Mutations in a minibinder against a Bacillaceae AAA family ATPase

The target was an AAA family ATPase from Bacillaceae.

Target sequence: MTILLVDGVVGAGKTTLAQLISERFNIPIFEELGNPDAERLLNRFYAKKTRWAFTTQIFFANERWEMIKKVHEEGHGILDRSIFGDNIFASMLAEDLEDGGEGMTWEEYRTYKKLLDQILEHSQPPELLIYLQCSAEVAKQRIDNRGRGIESEVEMAYWERLNDKYDVWYQDYDHSPKILINVDNLDFANNEEDKESVLALVGEALEKIGYTKKEKAGV

Starting binder: VRRRDDDDDDDDEDRAERERRRDRAFERFRELVRSARRNGSSGPSSPSRSLFILMVLYFLLGI

Modelled complex:
Amino acid sequence: MTILLVDGVVGAGKTTLAQLISERFNIPIFEELGNPDAERLLNRFYAKKTRWAFTTQIFFANERWEMIKKVHEEGHGILDRSIFGDNIFASMLAEDLEDGGEGMTWEEYRTYKKLLDQILEHSQPPELLIYLQCSAEVAKQRIDNRGRGIESEVEMAYWERLNDKYDVWYQDYDHSPKILINVDNLDFANNEEDKESVLALVGEALEKIGYTKKEKAGV
Amino acid sequence: VRRRDDDDDDDDEDRAERERRRDRAFERFRELVRSARRNGSSGPSSPSRSLFILMVLYFLLGI
């Protein structure tokens, strides 16, 4: 079974790298199918954040669990998001409410975290974590460069909080072998040298866990 | 599921289609937020809005 997790802050390039890995190493990407209720729930959450914060997180935890079960049935694939990132956002909602804003209570967060711990207990961890470390400034710049409008409304302080939580999470992560790739000065979507450099690092890590030649022999 | 490795055009097409799907989803989200802001009239940007946008980027758009 070969399950890869590509993770990092919003804007780090998770999806792009997952595609490159999939093409180079013939590992399928698991994409969420989309639940039509997601937009309806997010609209309710936007209008009444404290009322719907916990429900929103539970909704996406259920979607994540369904995806994890599918990955286990296939036994082979790349995920570009995880319950670990989901939990980071839940913790920020709890902090925001405690600080006088809107979000979820610490009691709600602890209840949510217990659910995530149960999901982890009944899951196999990824065989490799590939963490894309991206500074808050670069992540913001990359998202602002998409040119879609409302993304520029995200305050720098929130980019910094998200970045800090991801870096701390990576430092504490002990469920599998892990590698860190700093992406601040890389354009692996468009620059061939950067692409080959990143894929060489991933290939080396895959070899160390015994993946790259499993389908041929000698696993 | 395995892709054909000897067809670079298929790989480029798959990547472009995924990007188009994300762009369409983001456009629907932008209209959702814009419509809600008009109905709620003007308010200043808030920390609550920042986290909401990050969550949409992460949870809905997969970025």

No experimental measurements were used, so all structures and binding effects are computational predictions.

The first mutant had histidine in place of Asp11, lysine in place of Arg28, glutamate in place of Arg30 and tyrosine in place of Ser46. The predicted verdict was neutral. In the binder's first helix, His11 removed a like-charge pairing with target Glu23, but Lys28 gave up a salt bridge to target Glu39, and Glu30 lost contact with target Arg148 and Ile150. Tyr46 found no lasting partner. Gains and losses may have cancelled, and the starting binder remained the parent sequence.

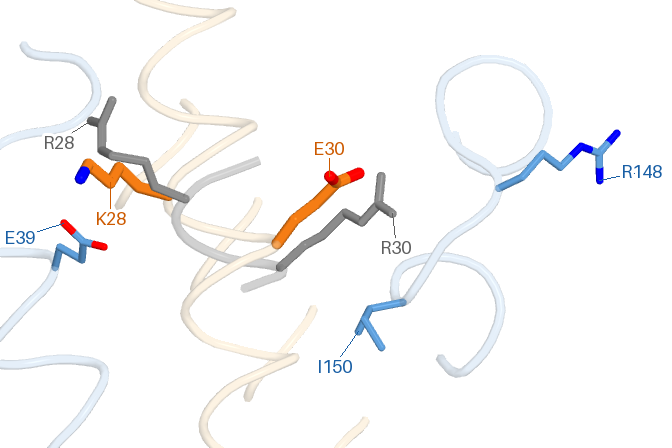
Glutamate in place of Arg30 and lysine in place of Arg28 near target Glu39, Arg148 and Ile150, with old side chains gray, new ones orange and target residues blue. Dashes in these pictures mark polar contacts in a single prediction; the text follows the consensus of the predictions, so the two can differ.

The next change was histidine in place of Arg15, phenylalanine in place of Leu32, methionine in place of Phe52 and valine in place of Ile63. The modelled hold on the target was neither tighter nor looser. His15 lost the salt bridge to target Glu23, while Phe32 added packing against target Tyr46. Met52 exchanged target Leu42 for Lys49, and Val63 exchanged target Arg146 for Ile143. None was kept.

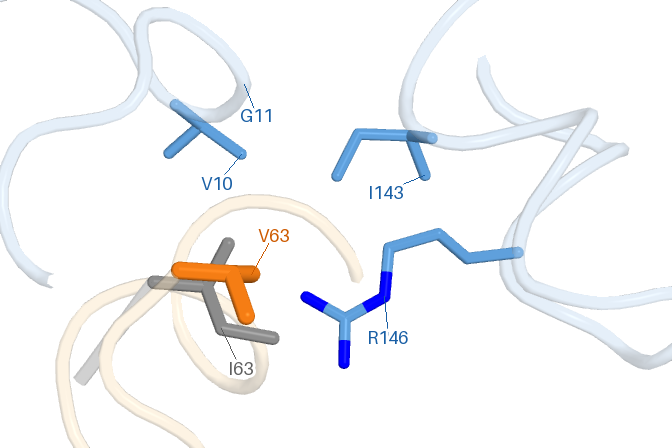
Valine in place of Ile63, with target Val10, Gly11, Ile143 and Arg146.

With tryptophan in place of Val1, glycine in place of Asp11, isoleucine in place of Val56 and arginine in place of Tyr58, computed affinity was essentially unchanged. Trp1 reached target Phe30, Gly11 made no lasting contact, and Ile56 still lay against target Leu42. Arg58, in the second helix, formed salt bridges with target Asp7 and Asp86 but also approached target Lys14 and Arg64. That mix of charges may have cancelled any benefit. The parent sequence stood.

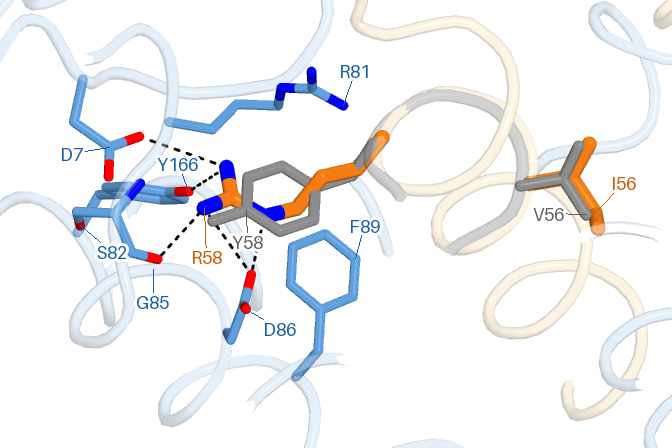
Arginine in place of Tyr58 and isoleucine in place of Val56, with target residues including Asp7, Arg81, Asp86 and Phe89.

Alanine in place of Arg4 left predicted affinity as it was. Neither side chain made steady contact with the target, and the mutation was not retained.

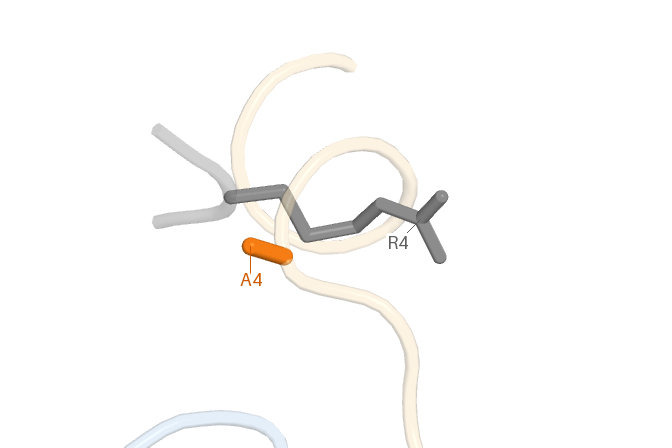
Alanine in place of Arg4, with no target residue close enough to draw.

The mutant with glutamine in place of Arg15, valine in place of Glu27, histidine in place of Phe29 and leucine in place of Ile63 brought no predicted gain or loss. The pose shifted. Gln15 lost contact with target Gln19 and Glu23, His29 left target Ile150, and Val27 had no steady partner. Leu63 added a backbone hydrogen bond to target Gly11, perhaps offsetting the losses. The set was not carried forward.

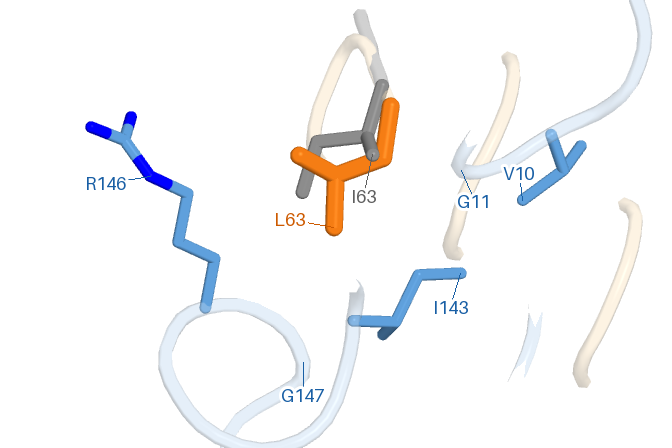
Leucine in place of Ile63, with target Val10, Gly11, Ile143, Arg146 and Gly147.

With glutamine in place of Glu27, alanine in place of Val33, glutamate in place of Leu51 and arginine in place of Ile53, the binder was predicted to bind far more loosely. It could not be placed reliably on the target and was dropped. In the parent sequence, Leu51 had nestled among target Phe89, Met92, Leu93 and Tyr158, Ile53 against target Val154, and Val33 against target Ile150. Putting charges on this nonpolar face was a plausible cause, although no mutation was tested alone.

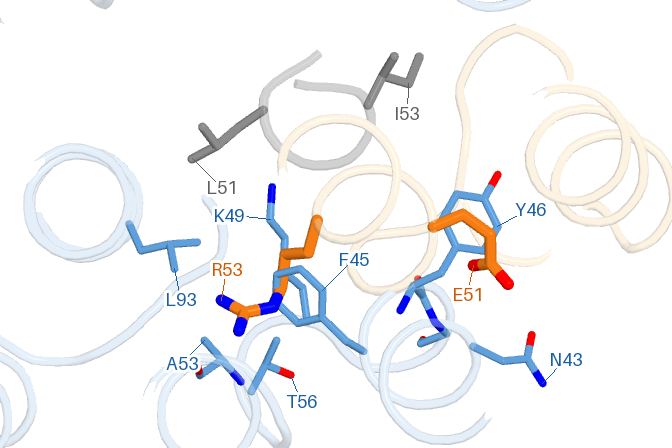
Arginine in place of Ile53 and glutamate in place of Leu51, laid onto the earlier pose, with target residues including Phe45, Tyr46, Lys49 and Leu93.

Tyrosine in place of Arg2 drew a neutral prediction. Neither residue engaged the target from this terminal loop, so the parent sequence stayed.

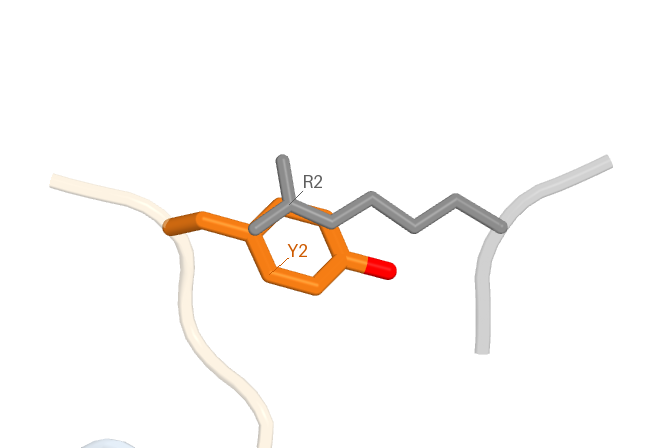
Tyrosine in place of Arg2, with the old binder laid onto the new pose and no target residue within drawing range.

The following mutant carried phenylalanine in place of Arg37, asparagine in place of Pro44, alanine in place of Pro47 and tyrosine in place of Phe59. Its predicted hold was tighter, and it became the parent sequence. Phe37 traded a salt bridge with target Glu153 for packing against target Tyr46 and Ile150. Asn44, in the loop between the helices, formed a hydrogen bond to that same tyrosine. Ala47 still touched target Tyr158, though without the backbone hydrogen bond. Tyr59 kept its ring against target Phe60 and added a hydrogen bond to target Gln57, as suits a partly polar site. The gain could not be assigned to any one mutation.

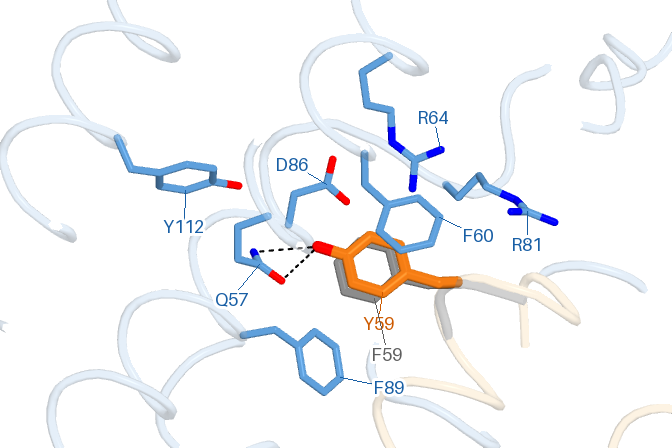
Tyrosine in place of Phe59, with target residues including Gln57, Phe60, Asp86 and Phe89.

When tyrosine in place of Arg2 was tried on this new parent sequence, expected affinity was unchanged. The position again had no steady target partner, and arginine was retained.

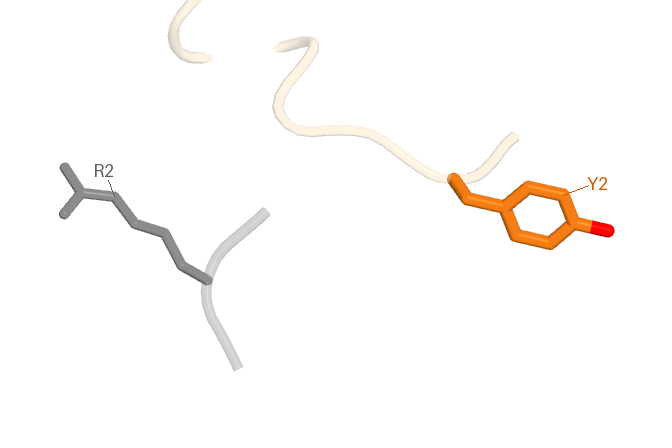
Tyrosine in place of Arg2, with the old binder overlaid on the new pose and no target residue near enough to show.

Valine in place of Asp6 left computed affinity about the same and was not kept. Neither side chain engaged the target. Elsewhere, the hydrogen bond from binder Asn44 to target Tyr46 disappeared, suggesting that it contributed little.

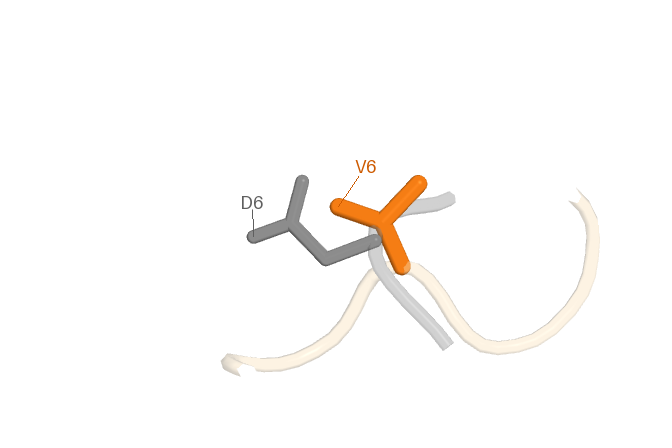
Valine in place of Asp6, with the old binder laid onto the new pose and no target residue close enough to draw.

The mutant with glycine in place of Ala36, serine in place of Ala47, alanine in place of Ser48 and valine in place of Arg49 was dropped, with far worse predicted binding. No dependable pose emerged. The original residues had touched target Tyr46 and Tyr158, hydrogen bonded to target Lys49 and, through Arg49, formed a salt bridge with target Glu153. Losing polar anchors at the start of the second helix may have been costly, and glycine may also have loosened the first helix.

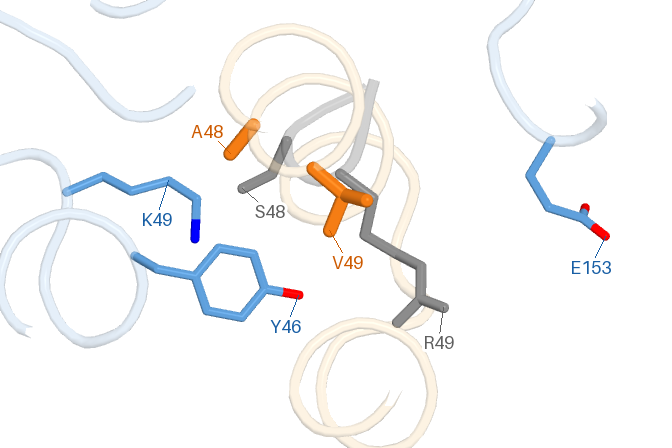
Alanine in place of Ser48 and valine in place of Arg49, with target Tyr46, Lys49 and Glu153.

With arginine in place of Phe29, the binder was predicted to bind more loosely. The ring had rested against target Ile150 and Glu151, whereas arginine turned to a salt bridge with target Glu39. An exposed ion pair may not have repaid the lost packing, although histidine had given up the Ile150 contact without net cost in an earlier combined mutant. Phenylalanine stayed.

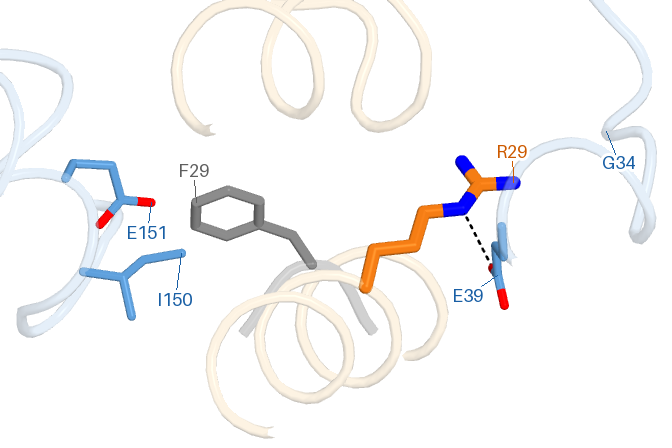
Arginine in place of Phe29, with target Gly34, Glu39, Ile150 and Glu151.

Aspartate in place of Leu54 was computed as a loss. Leucine had filled a pocket formed by target Val10, Phe89, Val154, Tyr158, Trp159 and Leu162. Aspartate reached only Phe89 and Tyr158, forming a hydrogen bond to the latter. That bond probably could not pay for burying a charge and leaving the pocket partly empty. The mutation was discarded.

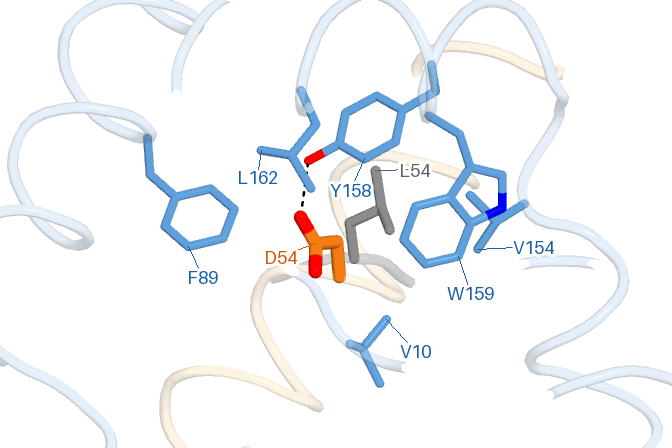
Aspartate in place of Leu54, with target Val10, Phe89, Val154, Tyr158, Trp159 and Leu162.

Another mutant had tyrosine in place of each of Arg30, Leu32 and Arg49, and tryptophan in place of Ile63. Its modelled hold was looser, and it was set aside. All four rings found partners on the target: Tyr30 met Ile150, Tyr32 and Tyr49 met Tyr46, and Trp63 met Ile143, Arg146 and Gly147. However, binder position 49 lost its salt bridge to target Glu153, and binder Phe29 left target Ile150. These losses may have outweighed the added aromatic packing.

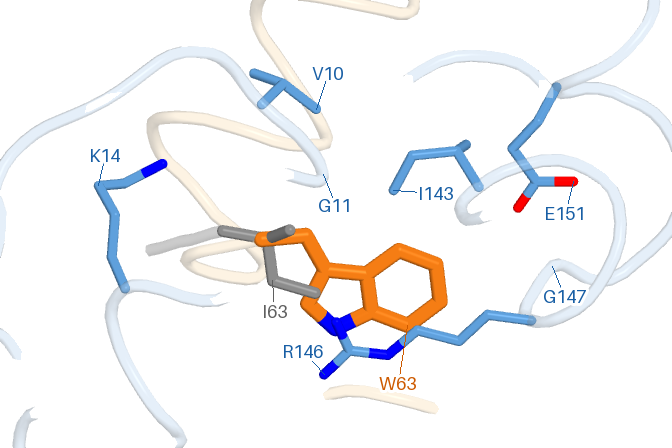
Tryptophan in place of Ile63, with target residues including Gly11, Lys14, Ile143, Arg146 and Gly147.

Once tyrosine was in place of Phe26, predicted affinity was far higher, and this mutant became the parent sequence. The first-helix ring still lay against target Arg146, but now also packed against target Glu151 and hydrogen bonded to it. A hydroxyl suits a neighboring carboxylate and probably helped to seat the helix. Along that helix, binder Arg18 gained contacts with target Ile29 and the backbone of target Thr15, while binder Arg15 took over its salt bridge to target Glu23.

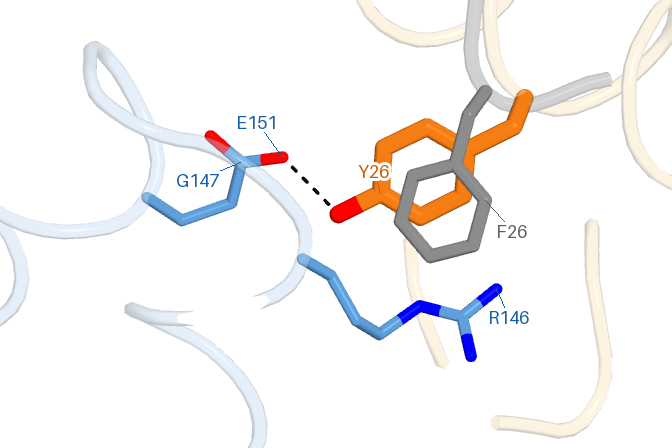
Tyrosine in place of Phe26, with target Arg146, Gly147 and Glu151.

Methionine in place of Leu32, isoleucine in place of Val33, aspartate in place of Ser35 and lysine in place of Met55 together greatly weakened predicted affinity. Met32 lost contact with target Leu42, Ile33 stayed against target Ile150, and Asp35 had no steady partner. Met55 had sat among target Phe45, Phe89 and Leu93. Lysine lost Leu93 and, despite a hydrogen bond to target Gln57, brought a charge into nonpolar surroundings. It was the likeliest cause, but was not tested alone. All four were dropped.

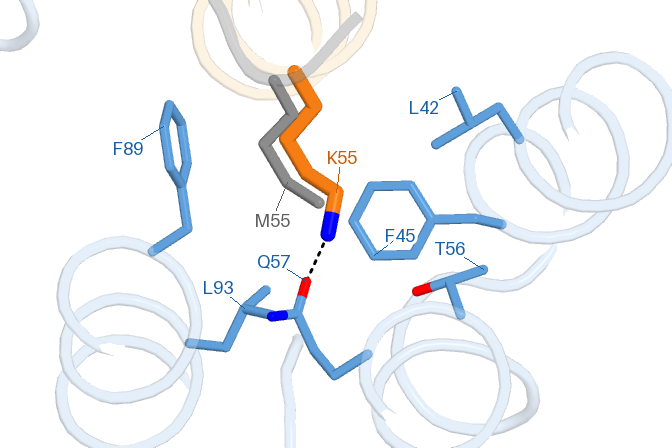
Lysine in place of Met55, with target Leu42, Phe45, Thr56, Gln57, Phe89 and Leu93.

The mutant with valine in place of Arg49 alone was predicted to bind far worse and was not kept. Valine still touched target Tyr46 but could not form the salt bridge to target Glu153, and binder Arg15 and Arg18 also lost polar contacts. Both combined mutants that had replaced Arg49 had also fared worse, supporting the inference that this charge pair mattered.

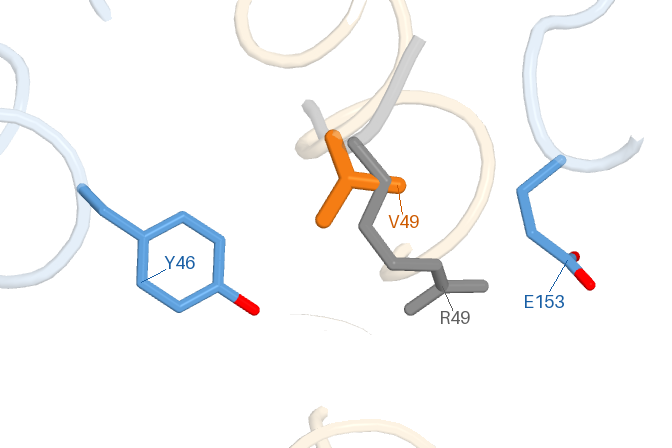
Valine in place of Arg49, with target Tyr46 and Glu153.

With methionine in place of Phe52, the binder was expected to bind far more loosely, so phenylalanine stayed. Both side chains packed against target Leu42, Phe45 and Tyr46, while binder Arg15 and Arg18 again lost polar contacts. The local contacts did not explain the large drop. Methionine had been tolerated alongside three other mutations in the starting binder, so any preference for the ring seemed to depend on context.

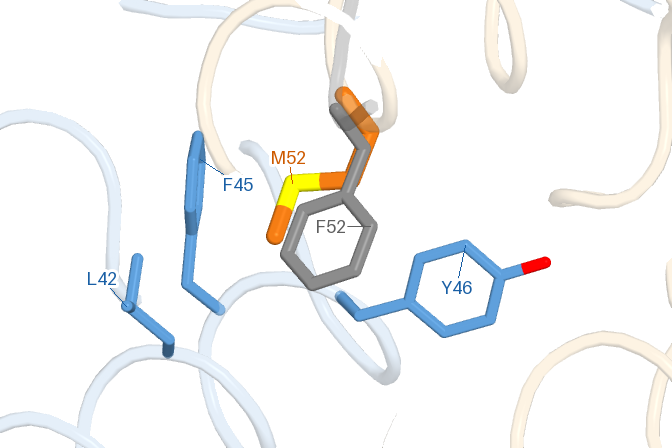
Methionine in place of Phe52, with target Leu42, Phe45 and Tyr46.

The best design overall carried tyrosine in place of Phe26, phenylalanine in place of Arg37, asparagine in place of Pro44, alanine in place of Pro47 and tyrosine in place of Phe59. It had a confidently modelled interface and was predicted to bind far better than the starting binder.

Final binder: VRRRDDDDDDDDEDRAERERRRDRAYERFRELVRSAFRNGSSGNSSASRSLFILMVLYYLLGI

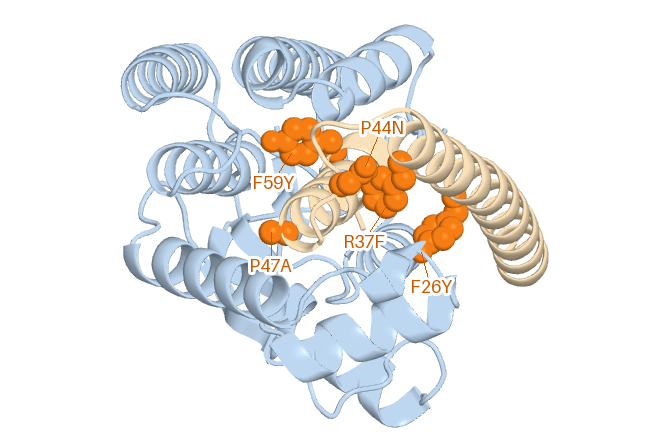
The whole final complex, with the target pale blue, the binder pale orange and side chains that differ from the start as orange spheres.

Overall, the predictions favored a nonpolar face on the binder's second helix, with Leu51, Phe52, Ile53, Leu54 and Met55 covering target Leu42, Phe45, Phe89, Leu93, Val154 and Tyr158. Around it, they favored polar groups with matching partners, most clearly binder Tyr26 with target Glu151 and binder Arg49 with target Glu153. Binder Tyr59, beside target Gln57, and Phe37, against target Tyr46, belonged to a favorable set but were never isolated.

The predictions argued against aspartate at binder position 54, arginine at 29, replacing Arg49 with a neutral residue and, in the final background, methionine at 52. Charges at 51, 53 and 55 were also suspect, on the evidence of combined mutants. Mutations at binder positions 2, 4 and 6, which made no steady target contact, offered no predicted benefit.